Side-chain changes in a minibinder for an archaeal Lrp/AsnC regulator

Our target was an Lrp/AsnC family transcriptional regulator from Archaea, with this sequence: MKVFFLIKTETGKMEEVCERLEKLKEITSTCMTYGRWDVVAEGEFKNLDAINRFLEKDMIKVTGINRSNTLIEAQ

We began from this 71-residue minibinder: MKIELKYLFPFKNDGGKYIFVLLTIDGEEYPFIIEFKNGKKIIYAEDPEQASYAKLAIKILEKSKYLKFIL

In silico complex, binder last:
């Protein structure tokens, strides 16, 4: 299932966060944005449990992330 | 009910076309991503129950001709 993460980074960490996220196998792409979030990351996951494990074990290790919002298909 | 499009940010990713939308409804903010694929619109939201809000934003954008400009 395709998932988007809206990420707010620490000041000056946007490029570093993008580079680290792109190294994670579940992350297919990143895009820098502006406003309340700094990065939009696209990922691919089997189910909701896989997303939760990724957030708890892999994304948490990426330094420079202040918060993230997870967007799932709502159709 | 006051509905406003606070943000619109079109982006492309792996050949896909997307719009990030921040919608406000009575001061509450709701983030969405809308994917345009094969003539269809796919909505991504924090909560699937918020899909109706994103559909409202799409109708506003269609009336404004904004989608013709970015697609």
């Amino acid at each position: 299932m395709k998932v988007f993460f809206l990420i707010k980074t620490e000041t000056g960490k946007m490029e570093e966060v993008c580079e680290r996220l792109e190294k994670l196998k579940e992350i297919t792409s990143t895009c820098m944005t502006y406003g309340r979030w700094d990065v939009v990351a696209e990922g691919e996951f089997k189910n909701l449990d896989a997303i939760n494990r990724f957030l708890e074990k892999d994304m948490i290790k990426v330094t420079g992330i202040n918060r993230s919002n997870t967007l799932i298909e709502a159709q | 009910m006051k509905i406003e499009l606070k943000y619109l940010f079109p982006f492309k990713n792996d050949g896909g076309k997307y719009i990030f939308v921040l919608l406000t409804i009575d001061g509450e903010e709701y983030p969405f991503i809308i994917e345009f694929k094969n003539g269809k619109k796919i909505i991504y939201a924090e909560d699937p129950e918020q899909a109706s809000y994103a559909k409202l934003a799409i109708k506003i954008l269609e009336k404004s001709k904004y989608l013709k400009f970015i697609l």

Every structure here, and every gain, loss or tie, was computed rather than measured.

The first variant changed the binder's phenylalanine 9 to isoleucine, isoleucine 42 to glutamate and isoleucine 43 to methionine. Phe9 had rested on the target's Thr33 and Tyr34, Ile42 on its Glu73, and Ile43 had shared a backbone hydrogen bond with its Ala74. When assessed, the variant was predicted to underperform its parent, meaning the best design so far, and was set aside. Met43 kept the bond and reached target Gln75, but Ile9 made no lasting contact, and Glu42 put a negative charge beside Glu73. Repulsion and lost packing may both have contributed.

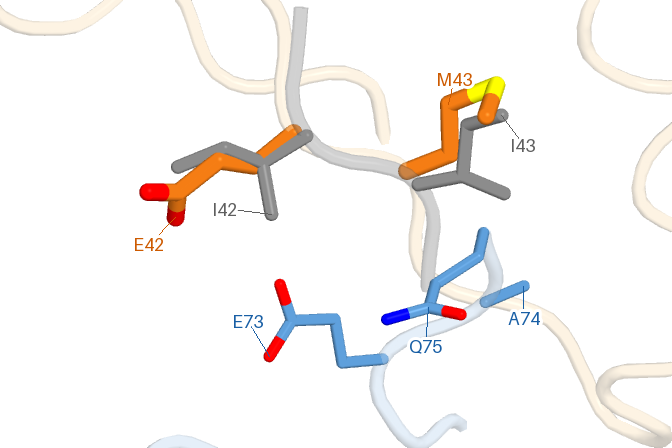
Isoleucine 43 to methionine and isoleucine 42 to glutamate, with old side chains gray, new ones orange, and target Glu73, Ala74 and Gln75 blue. Only one of the repeated predictions is pictured each time, with dashes for its possible hydrogen bonds; only those that persist from model to model count as bonds in the text.

Next came tyrosine 7 to glutamate, asparagine 13 to alanine and phenylalanine 20 to leucine. Tyr7 had lain against target Tyr34 and Gly35, Asn13 had hydrogen-bonded to target Ser29 and Glu42, and Phe20 had covered target Leu6 and Trp37. The modelled interaction benefited greatly, and this variant became the parent. Glu7 lay along the target's Gly35 and Arg36, trading a hydrogen bond to the Tyr34 backbone for one to that of Arg36. Leu20 kept both hydrophobic partners, while Ala13 gave up the polar contacts. An acid near an arginine plausibly helped, but we could not credit any one change.

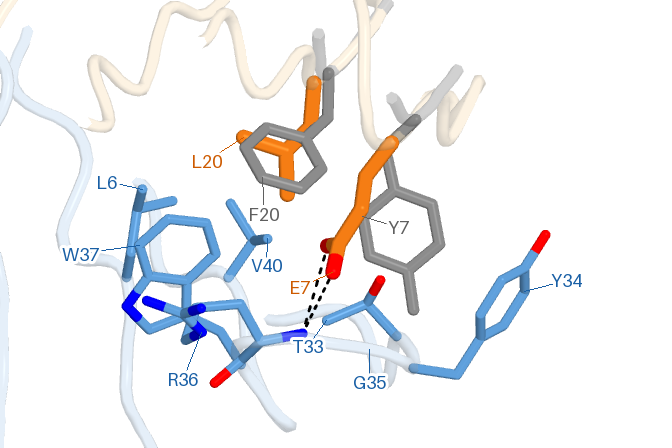
Tyrosine 7 to glutamate and phenylalanine 20 to leucine, with target Leu6, Tyr34, Gly35, Arg36 and Trp37.

On that parent came leucine 20 to proline, glutamate 46 to isoleucine and proline 48 to glutamate. Leu20 had touched target Leu6 and Trp37, Glu46 target Asn69 and Leu71, and Pro48 target Ile72 and Ala74. With these applied, predicted binding was sharply reduced, and the parent stayed. Pro20 and Glu48 lost hold of the target, Ile46 could not hydrogen-bond to Asn69 as glutamate had, and the binder's Glu7 also came away. Proline lacks a backbone amide hydrogen, so it may have disturbed the binder's sheet.

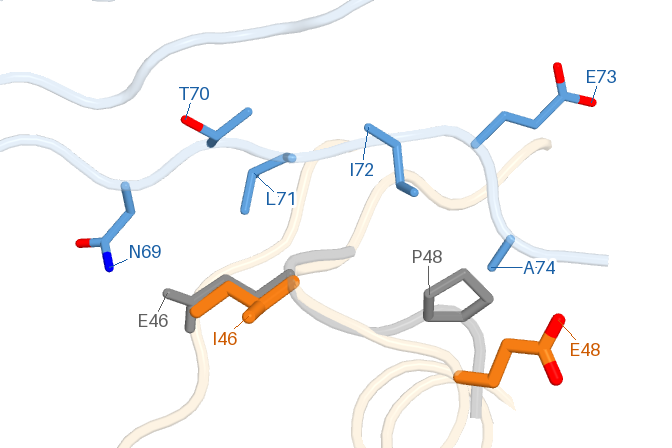
Glutamate 46 to isoleucine and proline 48 to glutamate, along target Asn69 through Ala74.

Another variant combined tyrosine 18 to asparagine, phenylalanine 32 to tryptophan and isoleucine 33 to valine. Tyr18 had hydrogen-bonded to the target's Lys2 and leaned on its Phe4, Phe32 had only grazed its Leu71, and Ile33 had touched both Phe4 and Leu71. This was one to drop, with far weaker computed binding. Asn18 lost the bond and scarcely reached Phe4, while the other two positions kept their partners. That made the missing tyrosine a suspect, though it was never changed alone.

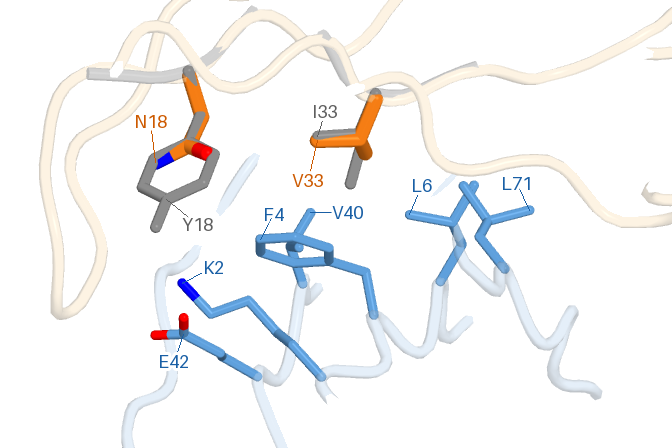
Isoleucine 33 to valine and tyrosine 18 to asparagine, near target Lys2, Phe4 and Leu71.

Then came aspartate 14 to histidine, in a binder loop. Asp14 had hydrogen-bonded to the target's Thr28 while sitting near its similarly charged Glu42. On assessment, the binder was predicted to perform like the parent, which was retained. His14 bonded to the Thr28 backbone. Apparently, removing the negative charge was not enough by itself.

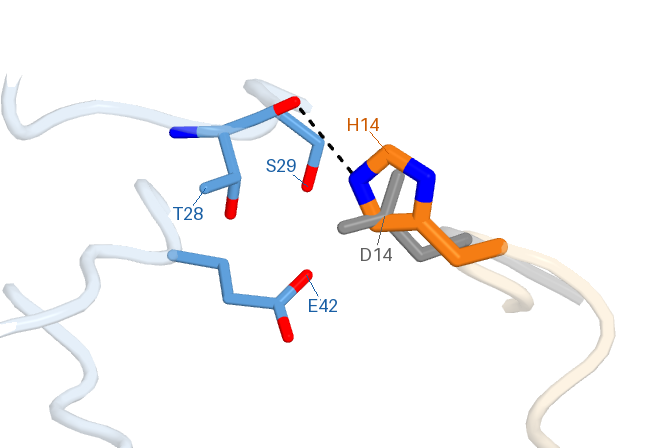
Aspartate 14 to histidine, beside target Thr28, Ser29 and Glu42.

Isoleucine 43 to valine trimmed a strand residue whose backbone paired with target Ala74. The modelled interaction was essentially unaffected, and the change was not kept. The binder's Pro48 slipped off Ala74, but the pairing survived, as one might expect of a bond that involves no side chain.

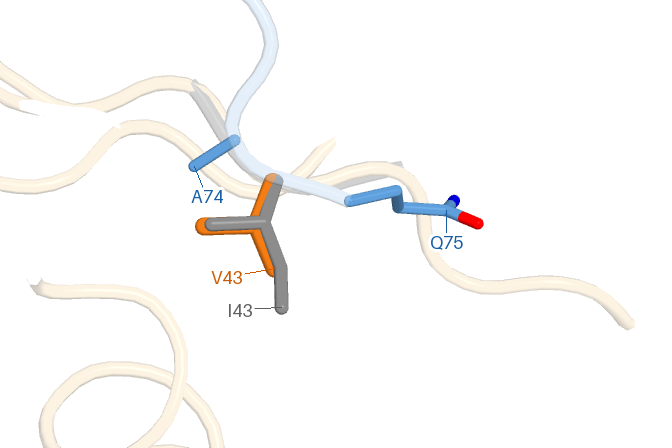
Isoleucine 43 to valine, beside target Ala74 and Gln75.

The next variant changed isoleucine 33 to leucine, glutamate 35 to aspartate and alanine 45 to aspartate. Ile33 had sat on target Phe4 and Leu71, Glu35 had formed a salt bridge with target Lys2, and Ala45 had paired with the backbone of target Ile72. With these applied, expected binding fell steeply, and the variant was discarded. The binder could not be placed reliably on the target, so there were no new contacts to explain the result.

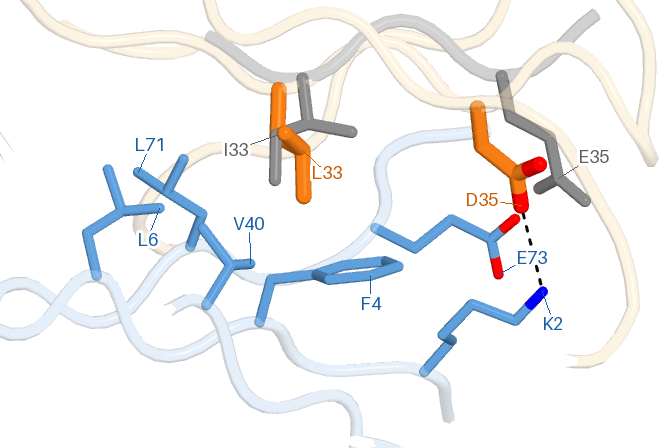
Isoleucine 33 to leucine and glutamate 35 to aspartate, with target Lys2, Phe4 and Leu71.

Phenylalanine 9 to glutamine replaced a ring in the binder's first strand that had touched target Cys31, Thr33 and Tyr34. The prediction was no gain, no loss, so the parent stood. Gln9 stayed against Tyr34 and hydrogen-bonded to its backbone, perhaps making up for the packing it surrendered.

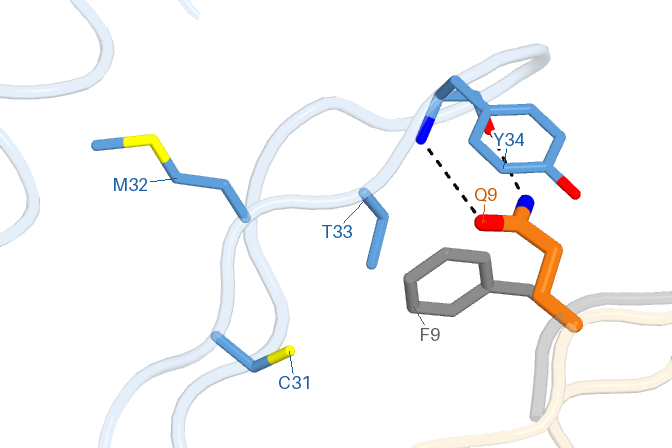
Phenylalanine 9 to glutamine, near target Cys31, Thr33 and Tyr34.

In the second strand, leucine 22 to histidine altered a residue that lay against target Trp37. Once assessed, this binder was predicted to underperform the parent and was left behind. His22 hydrogen-bonded to Trp37, but the binder's Leu20 and Pro31 both lost contact with that ring. The tryptophan seemed better served by a hydrophobic cluster than by a polar partner.

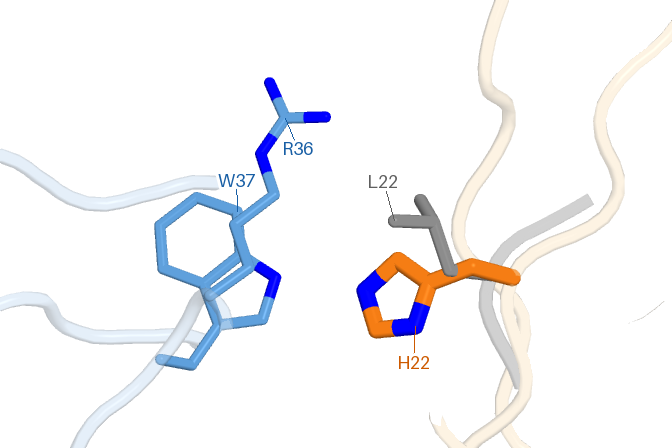
Leucine 22 to histidine, beside target Arg36 and Trp37.

Leucine 20 to arginine then came with isoleucine 43 to valine and alanine 51 to glutamate. Leu20 had contacted target Leu6 and Trp37, Ile43 had paired with target Ala74, and Ala51 had just brushed target Ala74 and Gln75. The computed interaction suffered badly, and none was kept. Val43 held its pairing, and Glu51 reached Gln75. Arg20 kept leucine's partners and bonded to the target's Tyr34 backbone, but the binder's Leu22 left Trp37. Placing a charge in that hydrophobic cluster was one possible cost.

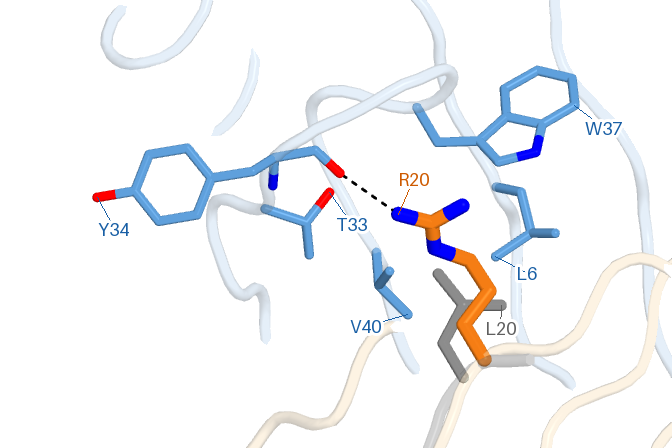
Leucine 20 to arginine, among target Leu6, Tyr34 and Trp37.

Aspartate 14 to asparagine took us back to the loop acid that bonded to target Thr28 and sat near target Glu42. With this applied, predicted binding was enhanced, and the variant became the parent. Asn14 hydrogen-bonded to both residues. An amide is about the size of the acid but can donate hydrogen bonds. Since histidine had removed the charge without benefit, the gain probably depended on making Glu42 a partner.

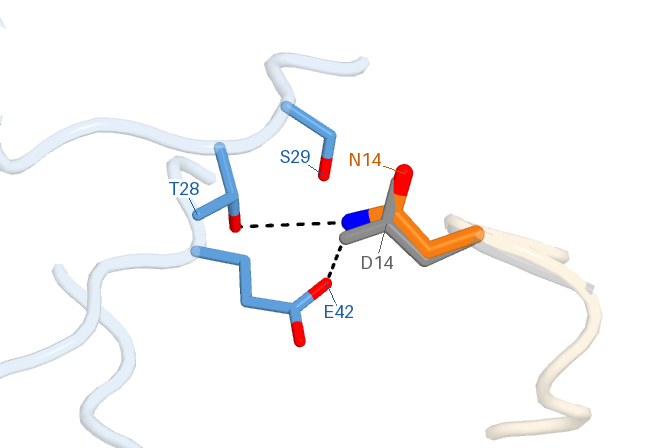
Aspartate 14 to asparagine, beside target Thr28, Ser29 and Glu42.

Lysine 37 to arginine changed a third-strand residue with no persistent target contact. The variant brought neither gain nor loss in predicted binding and was not adopted. Arg37 came near the target's positive Lys2, apparently at little cost.

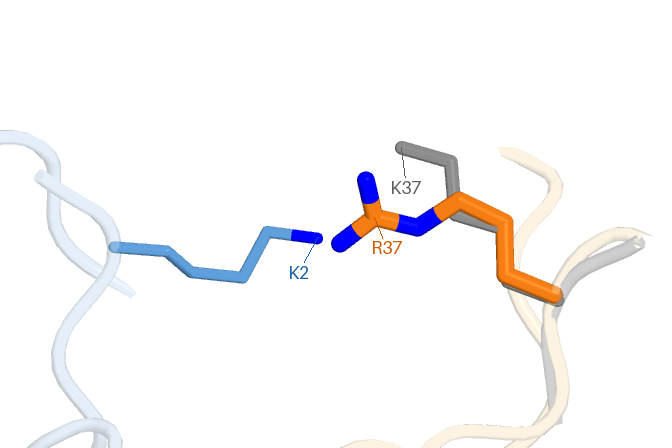
Lysine 37 to arginine, near target Lys2.

Phenylalanine 9 to isoleucine now appeared alone, again removing the ring from target Cys31, Thr33 and Tyr34. Assessed this way, the binder was expected to perform like the parent, which remained. Ile9 touched only Tyr34, suggesting that the broader aromatic contact was dispensable in this background.

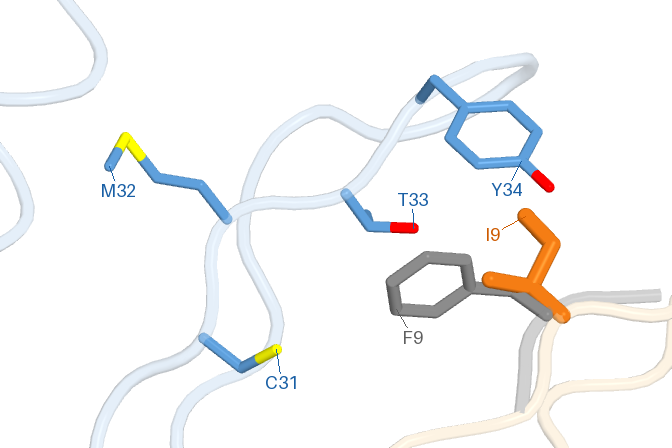
Phenylalanine 9 to isoleucine, near target Cys31, Thr33 and Tyr34.

Next were glutamate 29 to asparagine, isoleucine 33 to leucine and tyrosine 44 to phenylalanine. Glu29 had formed a salt bridge with target Arg36, Ile33 had touched target Phe4 and Leu71, and Tyr44 had spread across target Lys2, Phe4, Leu71, Ile72 and Glu73. The modelled interaction suffered, so the parent stayed. Phe44 preserved tyrosine's contacts, but Asn29 lost the salt bridge and Leu33 lost Leu71. Either loss could have mattered.

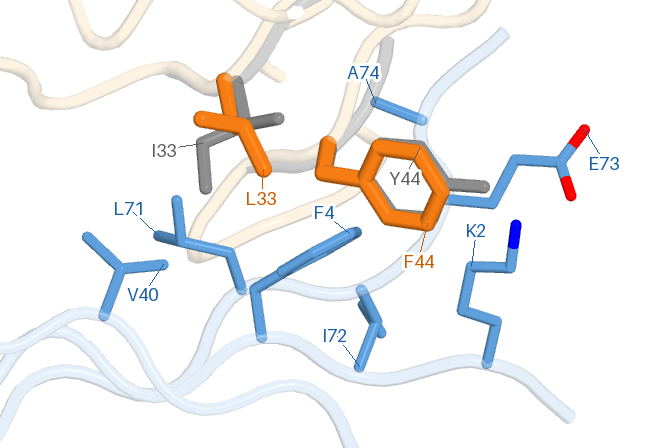
Tyrosine 44 to phenylalanine and isoleucine 33 to leucine, with target Lys2, Phe4, Leu71, Ile72 and Glu73.

Tyrosine 44 to tryptophan enlarged the fourth-strand ring lying over the target's Lys2, Phe4 and Leu71 through Glu73. With it applied, computed binding was maintained, and tyrosine stayed. Trp44 covered the same residues, so this surface seemed to accept a larger ring without rewarding it.

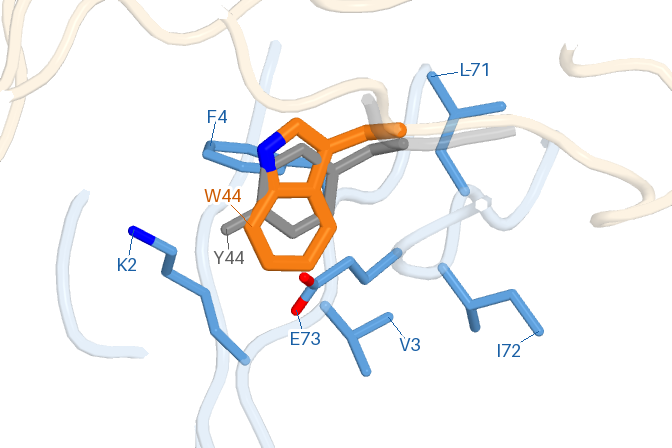
Tyrosine 44 to tryptophan, with target Lys2, Phe4, Leu71, Ile72 and Glu73.

Another variant joined leucine 8 to valine, phenylalanine 9 to histidine and alanine 51 to arginine. Leu8 had skimmed target Tyr34, Phe9 had rested on target Cys31, Thr33 and Tyr34, and Ala51, in the binder's helix, had touched target Ala74. This was a keeper, predicted to bind better, and it became the parent. Val8 had no regular contact, His9 hydrogen-bonded to the Tyr34 backbone, and Arg51 bonded to the Ala74 backbone while lying against target Gln75. Glutamine at position 9 had made a similar bond without gain, so Arg51 was a tempting explanation, but no variant isolated it.

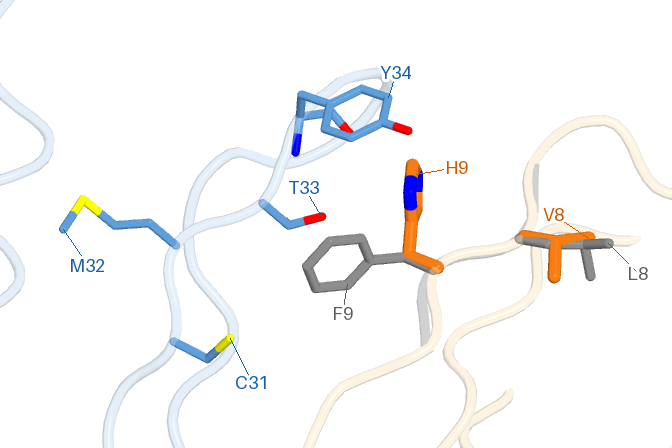
Phenylalanine 9 to histidine and leucine 8 to valine, near target Cys31, Thr33 and Tyr34.

Then came alanine 45 to isoleucine, alanine 54 to valine and serine 64 to alanine. Only Ala45 had steadily engaged the target, pairing with its Ile72 backbone. On assessment, the binder was predicted to fall short of the parent and was dropped. Ile45 kept the pairing and reached target Ala74, but the binder's Leu20, Glu46 and Pro48 parted from target Trp37, Leu71 and Ile72, respectively. Added bulk, at the interface or within the binder, may have shifted the fit.

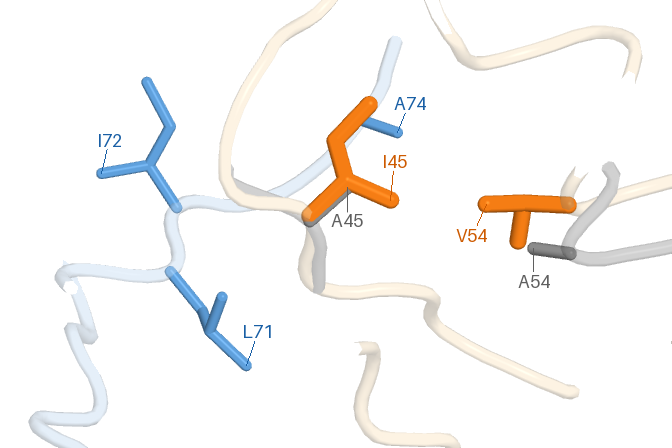
Alanine 45 to isoleucine and alanine 54 to valine, with target Leu71, Ile72 and Ala74.

The next variant carried glutamate 7 to glutamine, asparagine 14 to phenylalanine and glutamate 29 to arginine. Glu7 had lain along target Gly35 and Arg36, Asn14 had bonded to target Glu42, and Glu29 had paired with the charge of Arg36. The predicted interaction suffered, and the parent held. Gln7 bonded to the target's backbone at Tyr34 and Arg36, and Phe14 spread over a patch including target Phe4, Cys31 and Val40. However, the Glu42 bond was gone, and Arg36 faced a positive charge in place of its acidic neighbours. Those costs plausibly outweighed the added packing.

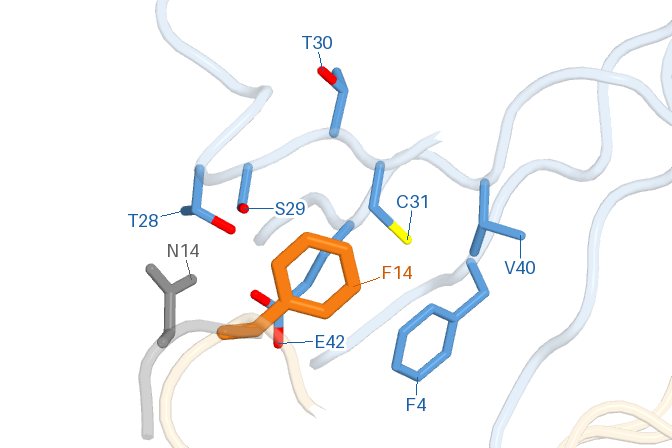
Asparagine 14 to phenylalanine, with target Phe4, Ser29, Cys31, Val40 and Glu42.

The best design overall therefore carried Glu7, Val8, His9, Ala13, Asn14, Leu20 and Arg51. It had a confidently modelled interface and was predicted to bind far better than the starting design. Its sequence was: MKIELKEVHPFKANGGKYILVLLTIDGEEYPFIIEFKNGKKIIYAEDPEQRSYAKLAIKILEKSKYLKFIL

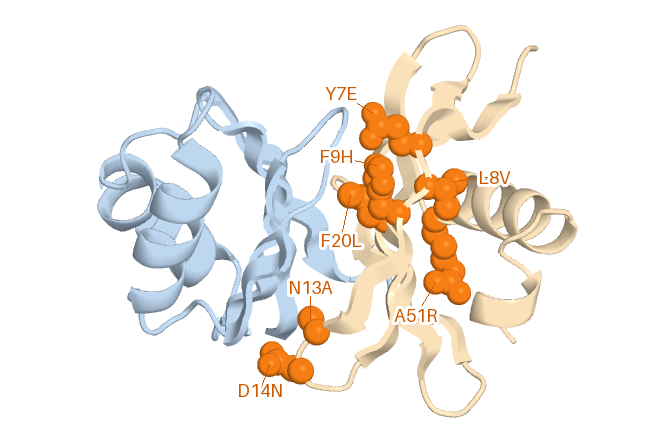
The whole final complex, with the target pale blue, the binder pale orange and side chains that differ from the start as orange spheres.

So what did this target want from a binder? The predictions favored a hydrophobic centre, with the binder's Leu20, Leu22 and Pro31 around target Trp37, and its Tyr18, Ile33 and an aromatic residue at position 44 around target Phe4. Alongside, binder positions 43 and 45 paired backbone to backbone with target Ala74 and Ile72. Isoleucine and valine both served at 43, while alanine remained at 45.

Around that centre, the predictions favored complementary polar groups: acids at binder positions 7 and 29 by target Arg36, glutamate at 35 by target Lys2, and asparagine at 14 facing target Glu42. Arginine at 51, reaching the target's last residues, belonged to a favorable combination, and position 9 tolerated quite different side chains.

The predictions argued against histidine at binder position 22. Less certainly, because these came with other changes, they also argued against proline or arginine at 20, a short side chain at 18, larger ones at 45, and like charges facing the target's Arg36 or Glu73.